Designing a minibinder against a bacterial ring-hydroxylating dioxygenase beta subunit

Target sequence: MLDHHGVEQFLYREARLMDTHAYDTWLELWARTAHYWIPCNGDDIDVTRHVSLVNEDRPGLEDRVQRLKSGAHYAQDPPSRLSRVVSNVELDQDSSPDALVVHSTFNLSAHRRRRLDVVAGRVTHRLVLEDGQVRIATKKVVLVDNDDTIMNLTYLV

Starting binder, 85 residues: SEKEFYKWLLKMYLINARNIILSAAKAGISEEEFREILEKLLDAYVEFEKEESDDPEEVERLRKKLKAGMEMDVERLKKAKEALQ

Folding the sequences together gives this model.
């Protein structure tokens, strides 16, 4: 499927699409059997510690893209200006020629109005071949949680 | 407190409105009840935006935009309830 360099290029392309709010093109990276998961990773406090921030199948992911495109629901106008660095790319030993498991980390600077926020996380992608194209079957994002960052999570990670 | 609850609910809604709408549909929440909840989320959002902006016209523009989006979510609730029939 992809070697390590090809995996890096795929992840950098995804990062660029997310940073430029290229929502439809970003959605095209996803397989039909999409699963997008952002678990809660906040402080160890009662009822919120184990809920998912995002847990979506393909229809849920499509709805998320539509909400971001509209801008009407999240009222981020102008949208946040984003720049992220993706690094620490490792192929998991459980990878196969037909399904790559990839670990990475990111740091994201997000500017809106008078604030520059930092968002960081660890990401696991499962990449598959679908119709001859490399597609994201699953993406798990474990954020270094920040309550102020959550209020501005109206952009892709 | 009620204020802290709606701030928390706003955060969850901004992140994951689809699941909240589906849960409300399964719970049989009426469109009127849902709209009342959304108005409290809108109030919490306006408080947040006032802290981030000195421009009351910009805050009002964003409020109207978010309110329009919330009305679309009331329609999504209605459709989700119909699909459960």
């Amino acid at each position: 499927m992809l070697d390590h360099h090809g995996v890096e290029q795929f992840l950098y392309r995804e990062a660029r699409l997310m940073d430029t709010h290229a929502y439809d093109t970003w959605l095209e990276l996803w397989a039909r059997t999409a699963h997008y998961w952002i678990p809660c990773n906040g402080d160890d406090i009662d009822v919120t510690r184990h809920v998912s921030l995002v847990n979506e199948d393909r229809p849920g992911l499509e709805d998320r893209v539509q909400r971001l495109k509209s801008g009407a629901h999240y009222a981020q106008d102008p949208p946040s200006r984003l720049s992220r660095v993706v690094s620490n790319v490792e192929l998991d030993q459980d990878s196969s020629p037909d399904a790559l498991v990839v670990h990475s980390t990111f740091n994201l600077s997000a500017h809106r109005r008078r604030r520059l926020d930092v968002v960081a996380g660890r990401v696991t992608h499962r990449l598959v071949l679908e119709d001859g194209q490399v597609r994201i079957a699953t993406k798990k994002v474990v954020l270094v949680d920040n309550d102020d960052t959550i209020m501005n999570l109206t952009y892709l990670v | 407190s009620e204020k802290e609850f709606y701030k928390w609910l706003l955060k969850m809604y901004l992140i994951n409105a689809r699941n909240i709408i589906l849960s409300a549909a399964k719970a049989g929440i009426s469109e009127e009840e849902f709209r009342e909840i959304l108005e409290k989320l809108l109030d919490a959002y306006v408080e947040f935006e006032k802290e981030e902006s000195d421009d009351p016209e910009e805050v009002e523009r964003l409020r109207k935009k978010l309110k329009a989006g919330m009305e679309m979510d009331v329609e999504r609730l209605k459709k989700a309830k119909e699909a459960l029939q």

The target site includes a strand around L53, a helix carrying D63, R64 and R67, and loops spanning G71 to P78 and I150 to M151, N152, L153 and T154. An arginine-rich stretch begins at target R112. All structures and outcomes here come from computation, with nothing measured experimentally. Each step makes replacements in the parent, meaning the best binder so far.

1. Binder Y45 rests on target A75, and binder E52 pairs with target R115. What follows from Y45->F and E52->D, both in helix 3? Prediction: Binding is essentially unchanged, and the parent stays. F45 only grazes target Y74, while D52 keeps the salt bridge, suggesting that a shorter acid suffices.

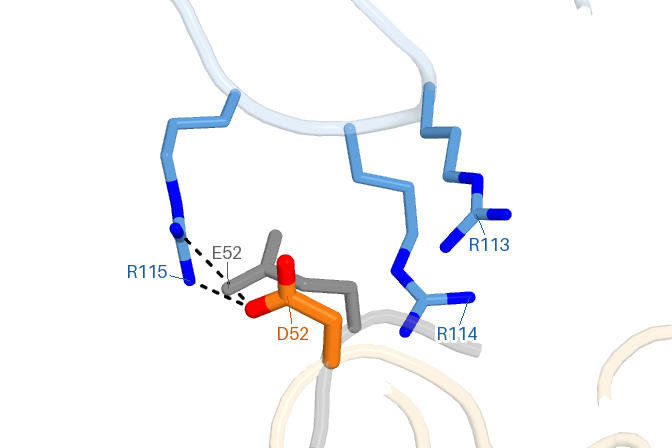
E52->D beside target R113, R114 and R115, with the old side chain gray, the new one orange and target residues blue. Dashes in these pictures mark polar contacts in a single prediction; a bond that most other predictions lack is treated as absent in the text.

2. Binder K11 pairs with target D147, binder R18 lies against target G60 and D63, and binder F48 brushes target R115. How do K11->G, R18->Y and F48->L fare? Prediction: The design ranks about level and is not kept. The binder shifts, and Y18 adds target P59, but the salt bridges to target D147 and R115 disappear and L48 makes no lasting contact. Gains and losses may cancel.

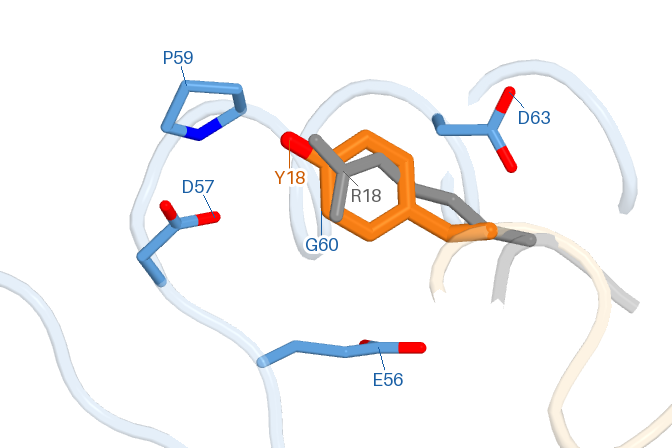
R18->Y near target P59, G60 and D63.

3. Binder N16, in a loop, hydrogen-bonds to the target L53 backbone, while binder D73, in helix 4, pairs with target R67 and hydrogen-bonds to target H73. What do N16->E and D73->E do? Prediction: The design ranks far worse and cannot be placed reliably. A new charge beside the strand or an overlong acid could be responsible, but there are no contacts to judge by.

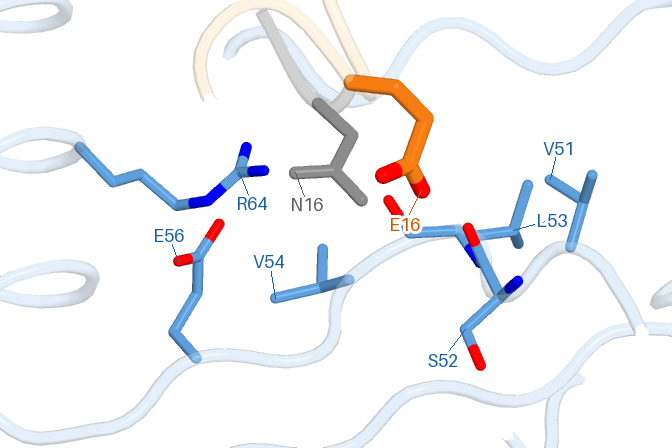
N16->E near target L53, E56 and R64.

4. Binder I15, ending helix 1, sits against target L53 and L153, whereas binder E51 has no stable partner. What comes of I15->A and E51->V? Prediction: Binding is reduced. A15 retains target L53 but loses target L153, and binder N16 loses its hydrogen bond. V51 makes no steady contact either, so the small alanine is the likelier cause.

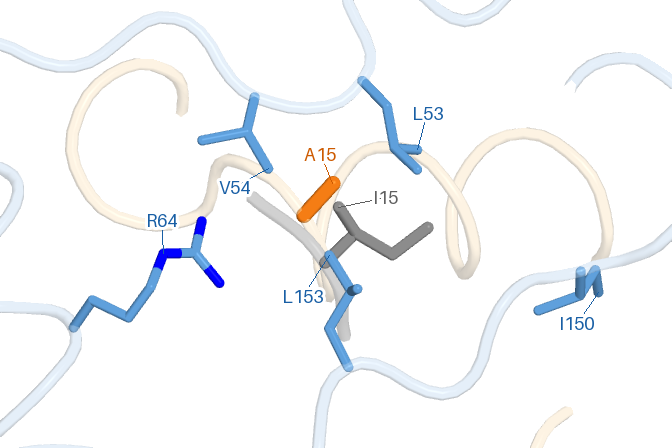
I15->A among target L53, R64 and L153.

5. Binder E52 and D73 form salt bridges with target R115 and R67, respectively, and binder R76 sits near the like charge of target R67. What is the effect of E52->R, D73->L and R76->K? Prediction: Binding is greatly reduced, and no dependable arrangement emerges. Removing acids that face arginines is a plausible cause.

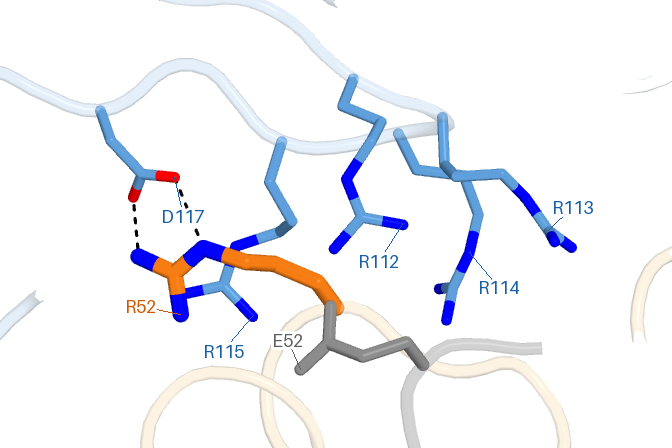
E52->R beside target R112, R113, R114 and R115.

6. Binder L10 has no steady partner, binder K11 pairs with target D147, and binder R18 leans on target G60 and D63. Where do L10->S, K11->M and R18->I leave the design? Prediction: It ranks far worse, with its position on the target uncertain. The missing salt bridge or a less stable helix 1 might contribute, but the cause is unresolved.

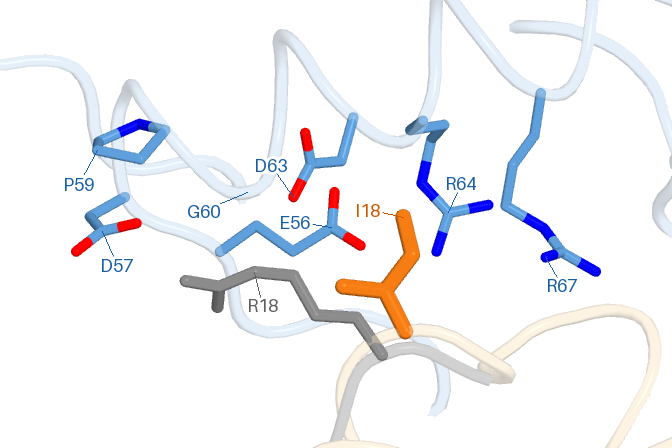
R18->I near target G60, D63 and R64.

7. Binder Y45 touches target A75, binder F48 skims target R115, and binder G69 skims target A72 and H73. What happens with Y45->F, F48->W and G69->A? Prediction: Binding is about the same, so the parent stands. F45 and A69 meet target Y74, W48 brushes target N152, and binder K65 leaves target A72. The contacts seem to be rearranged without net benefit.

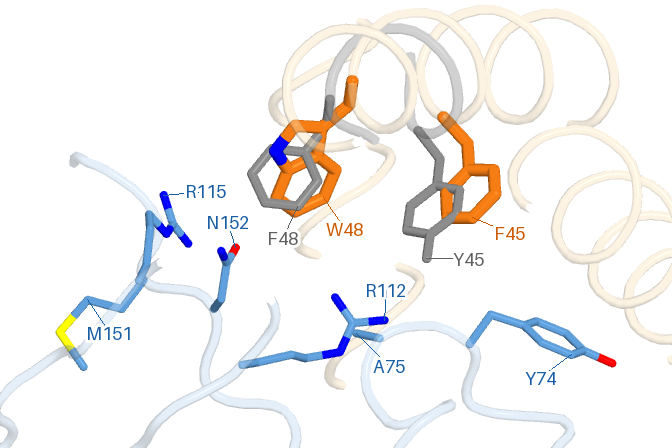
Y45->F and F48->W with target Y74, A75, R115 and N152.

8. Binder R18 lies on target G60 and D63, while binder L62, in helix 4, only grazes target D77, R112 and R113. How do R18->Y and L62->N rank? Prediction: The design ranks better and becomes the parent. Y18 covers target P59, G60 and D63, and N62 touches target A75 and hydrogen-bonds to the target D77 backbone. Binder N19 gains a bond to the target N55 backbone, although binder N16 and D54 lose their polar contacts. Y18 brings no net gain in step 2, so either N62 matters here or the other replacements there mask a benefit.

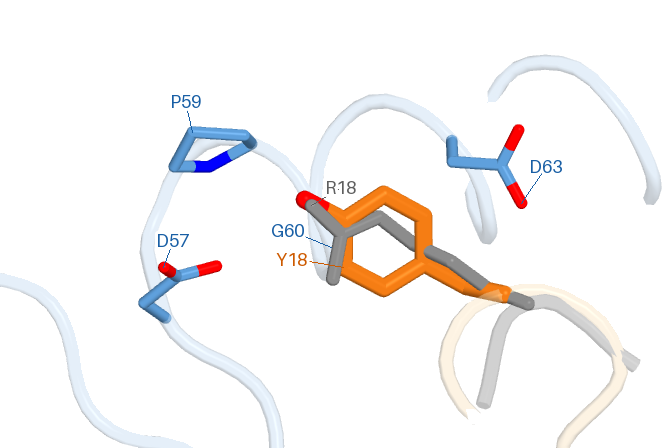
R18->Y with target D57, P59, G60 and D63.

9. Binder L14 contacts target M151 and N152, binder L66 contacts target A72 and H73, and binder R76 remains near target R67. What results from L14->H, L66->A and R76->K? Prediction: Binding is improved, and all three carry forward. H14 lies against target Y74 and N152, and binder A66, L10 and Y45 also meet that tyrosine. K76, still near target R67, adds a salt bridge to target D63 and a hydrogen bond to target Q66. Both the enclosure of the ring and these polar links may help.

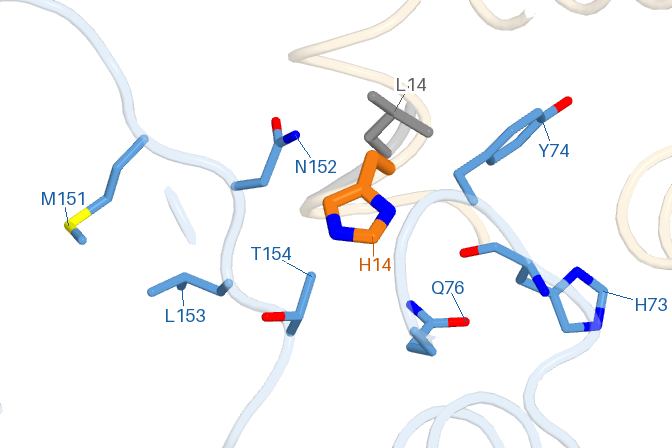
L14->H among target Y74, M151 and N152.

10. Binder Y13 rests on target Y74, and binder K65 pairs with target D77. What do Y13->W and K65->L bring? Prediction: The design ranks worse. W13 keeps the ring contact, but L65 merely brushes the target loop. The lost salt bridge probably outweighs the contacts gained elsewhere.

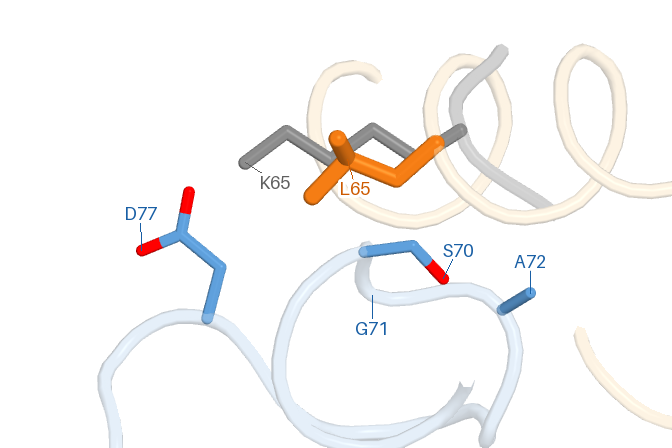
K65->L near target S70, G71 and D77.

11. Binder M12 touches target I150, binder I21 grazes target R67, and binder E58 pairs with target R113. How does the design respond to M12->Y, I21->W and E58->Q? Prediction: Binding is sharply reduced. Y12 moves to target V51, W21 hardly reaches target D63, and neutral Q58 loses the salt bridge. Added bulk and lost charge are both possible causes.

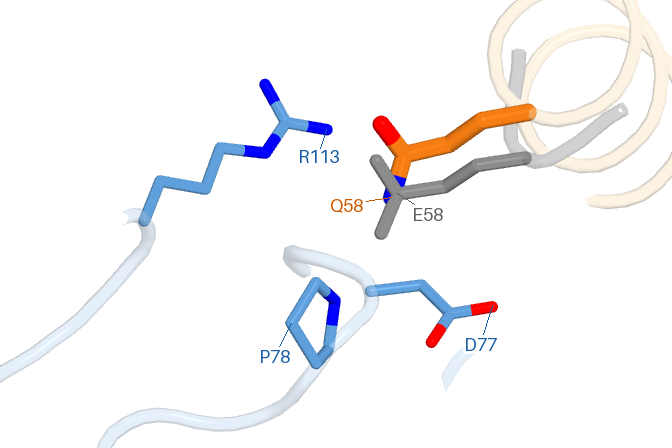
E58->Q beside target D77, P78 and R113.

12. Binder I15 sits against target L53 and I150, binder A17 touches target R67, and binder F48 has no lasting partner. What follows from I15->T, A17->G and F48->V? Prediction: Binding is improved, making this the parent. T15 nestles against target L53 and L153, keeps its backbone bond to target R64, and adds hydrogen bonds to the backbone of target M151 and L153. G17 and V48 make little or no contact, while binder L38 and L41 engage target Y74. Threonine's hydroxyl is a likely contributor, though it is not tested alone.

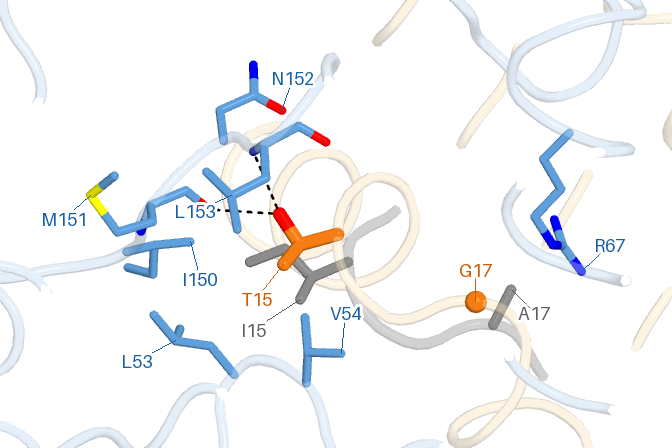
I15->T and A17->G with target L53, R67, M151 and L153.

13. Binder K11 lies on target I150 and N152, binder H14 hydrogen-bonds to target Y74 and N152, and binder T15 bonds to target M151 and L153. What comes of K11->L, H14->S and T15->L? Prediction: The design ranks worse. L11 preserves its packing, but S14 loses target T154 and the bond to the target Y74 backbone, and L15 has no hydroxyl to offer. The missing hydrogen bonds probably account for the decline.

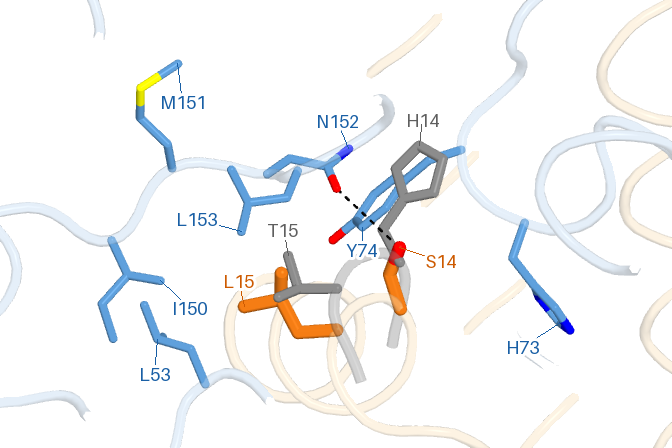
T15->L and H14->S among target Y74, M151, N152 and L153.

14. Binder G17 skims target R67, binder L38 makes a backbone hydrogen bond to target Y74, and binder M70 brushes the same tyrosine. How do G17->R, L38->R and M70->F fare? Prediction: Binding is greatly reduced, with no trustworthy placement. R17 may repel target R67, or R38 and F70 may disturb the binder's packing, but no contacts confirm this.

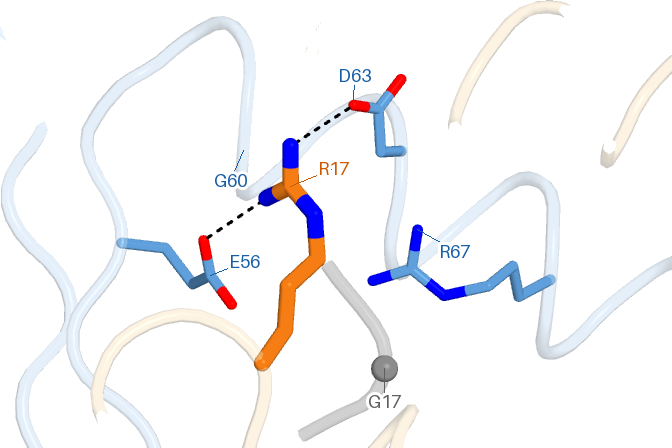
G17->R near target G60, D63 and R67.

15. Binder T15 bonds to the backbone of target M151 and L153, binder N62 bonds to that of target D77, and binder A66 touches target Y74. What is the effect of T15->I, N62->S and A66->M? Prediction: The design ranks far worse. I15 and S62 lose those hydrogen bonds, M66 contacts target A72 and H73 instead, and binder L10 and Y13 leave target Y74. The longer methionine may unsettle the packing around that ring, compounding the lost bonds.

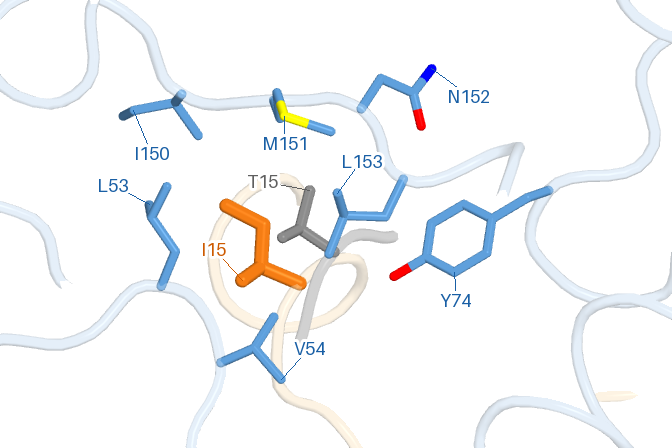
T15->I with target L53, I150, M151 and L153.

The best design is the one from step 12, which ranks far better than the start in predicted binding. It carries L14->H, I15->T, A17->G, R18->Y, F48->V, L62->N, L66->A and R76->K.

Final binder: SEKEFYKWLLKMYHTNGYNIILSAAKAGISEEEFREILEKLLDAYVEVEKEESDDPEEVERNRKKAKAGMEMDVEKLKKAKEALQ

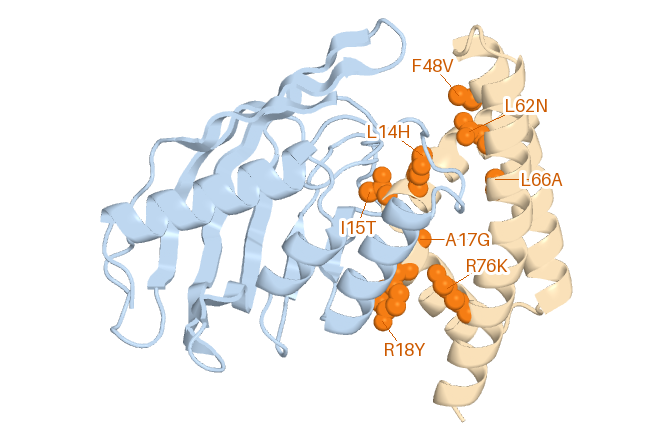
The final complex, with the target pale blue, the binder pale orange and side chains that differ from the start as orange spheres.

The predictions favor a binder that surrounds target Y74, using binder L10, Y13, H14, L41, L42, Y45 and a small A66. They also favor polar side chains that reach the target backbone: histidine at binder position 14, threonine at 15, and asparagine at 19 and 62. Binder W8 and M12 supply hydrophobic cover for target I150, and binder Y18 lays an aromatic ring over target P59 and G60.

Around this center, the favored charges are acids at binder positions 49, 52 and 58 for target R113, aspartate at binder 73 for target R67, and lysines at binder 65 and 76 for target D77 and D63. Because the replacements come in groups, each preference remains an inference. The predictions argue against neutralizing or reversing those charges, putting a purely hydrophobic residue at binder 15, enlarging binder 66, or placing arginine at binder 17 and 38.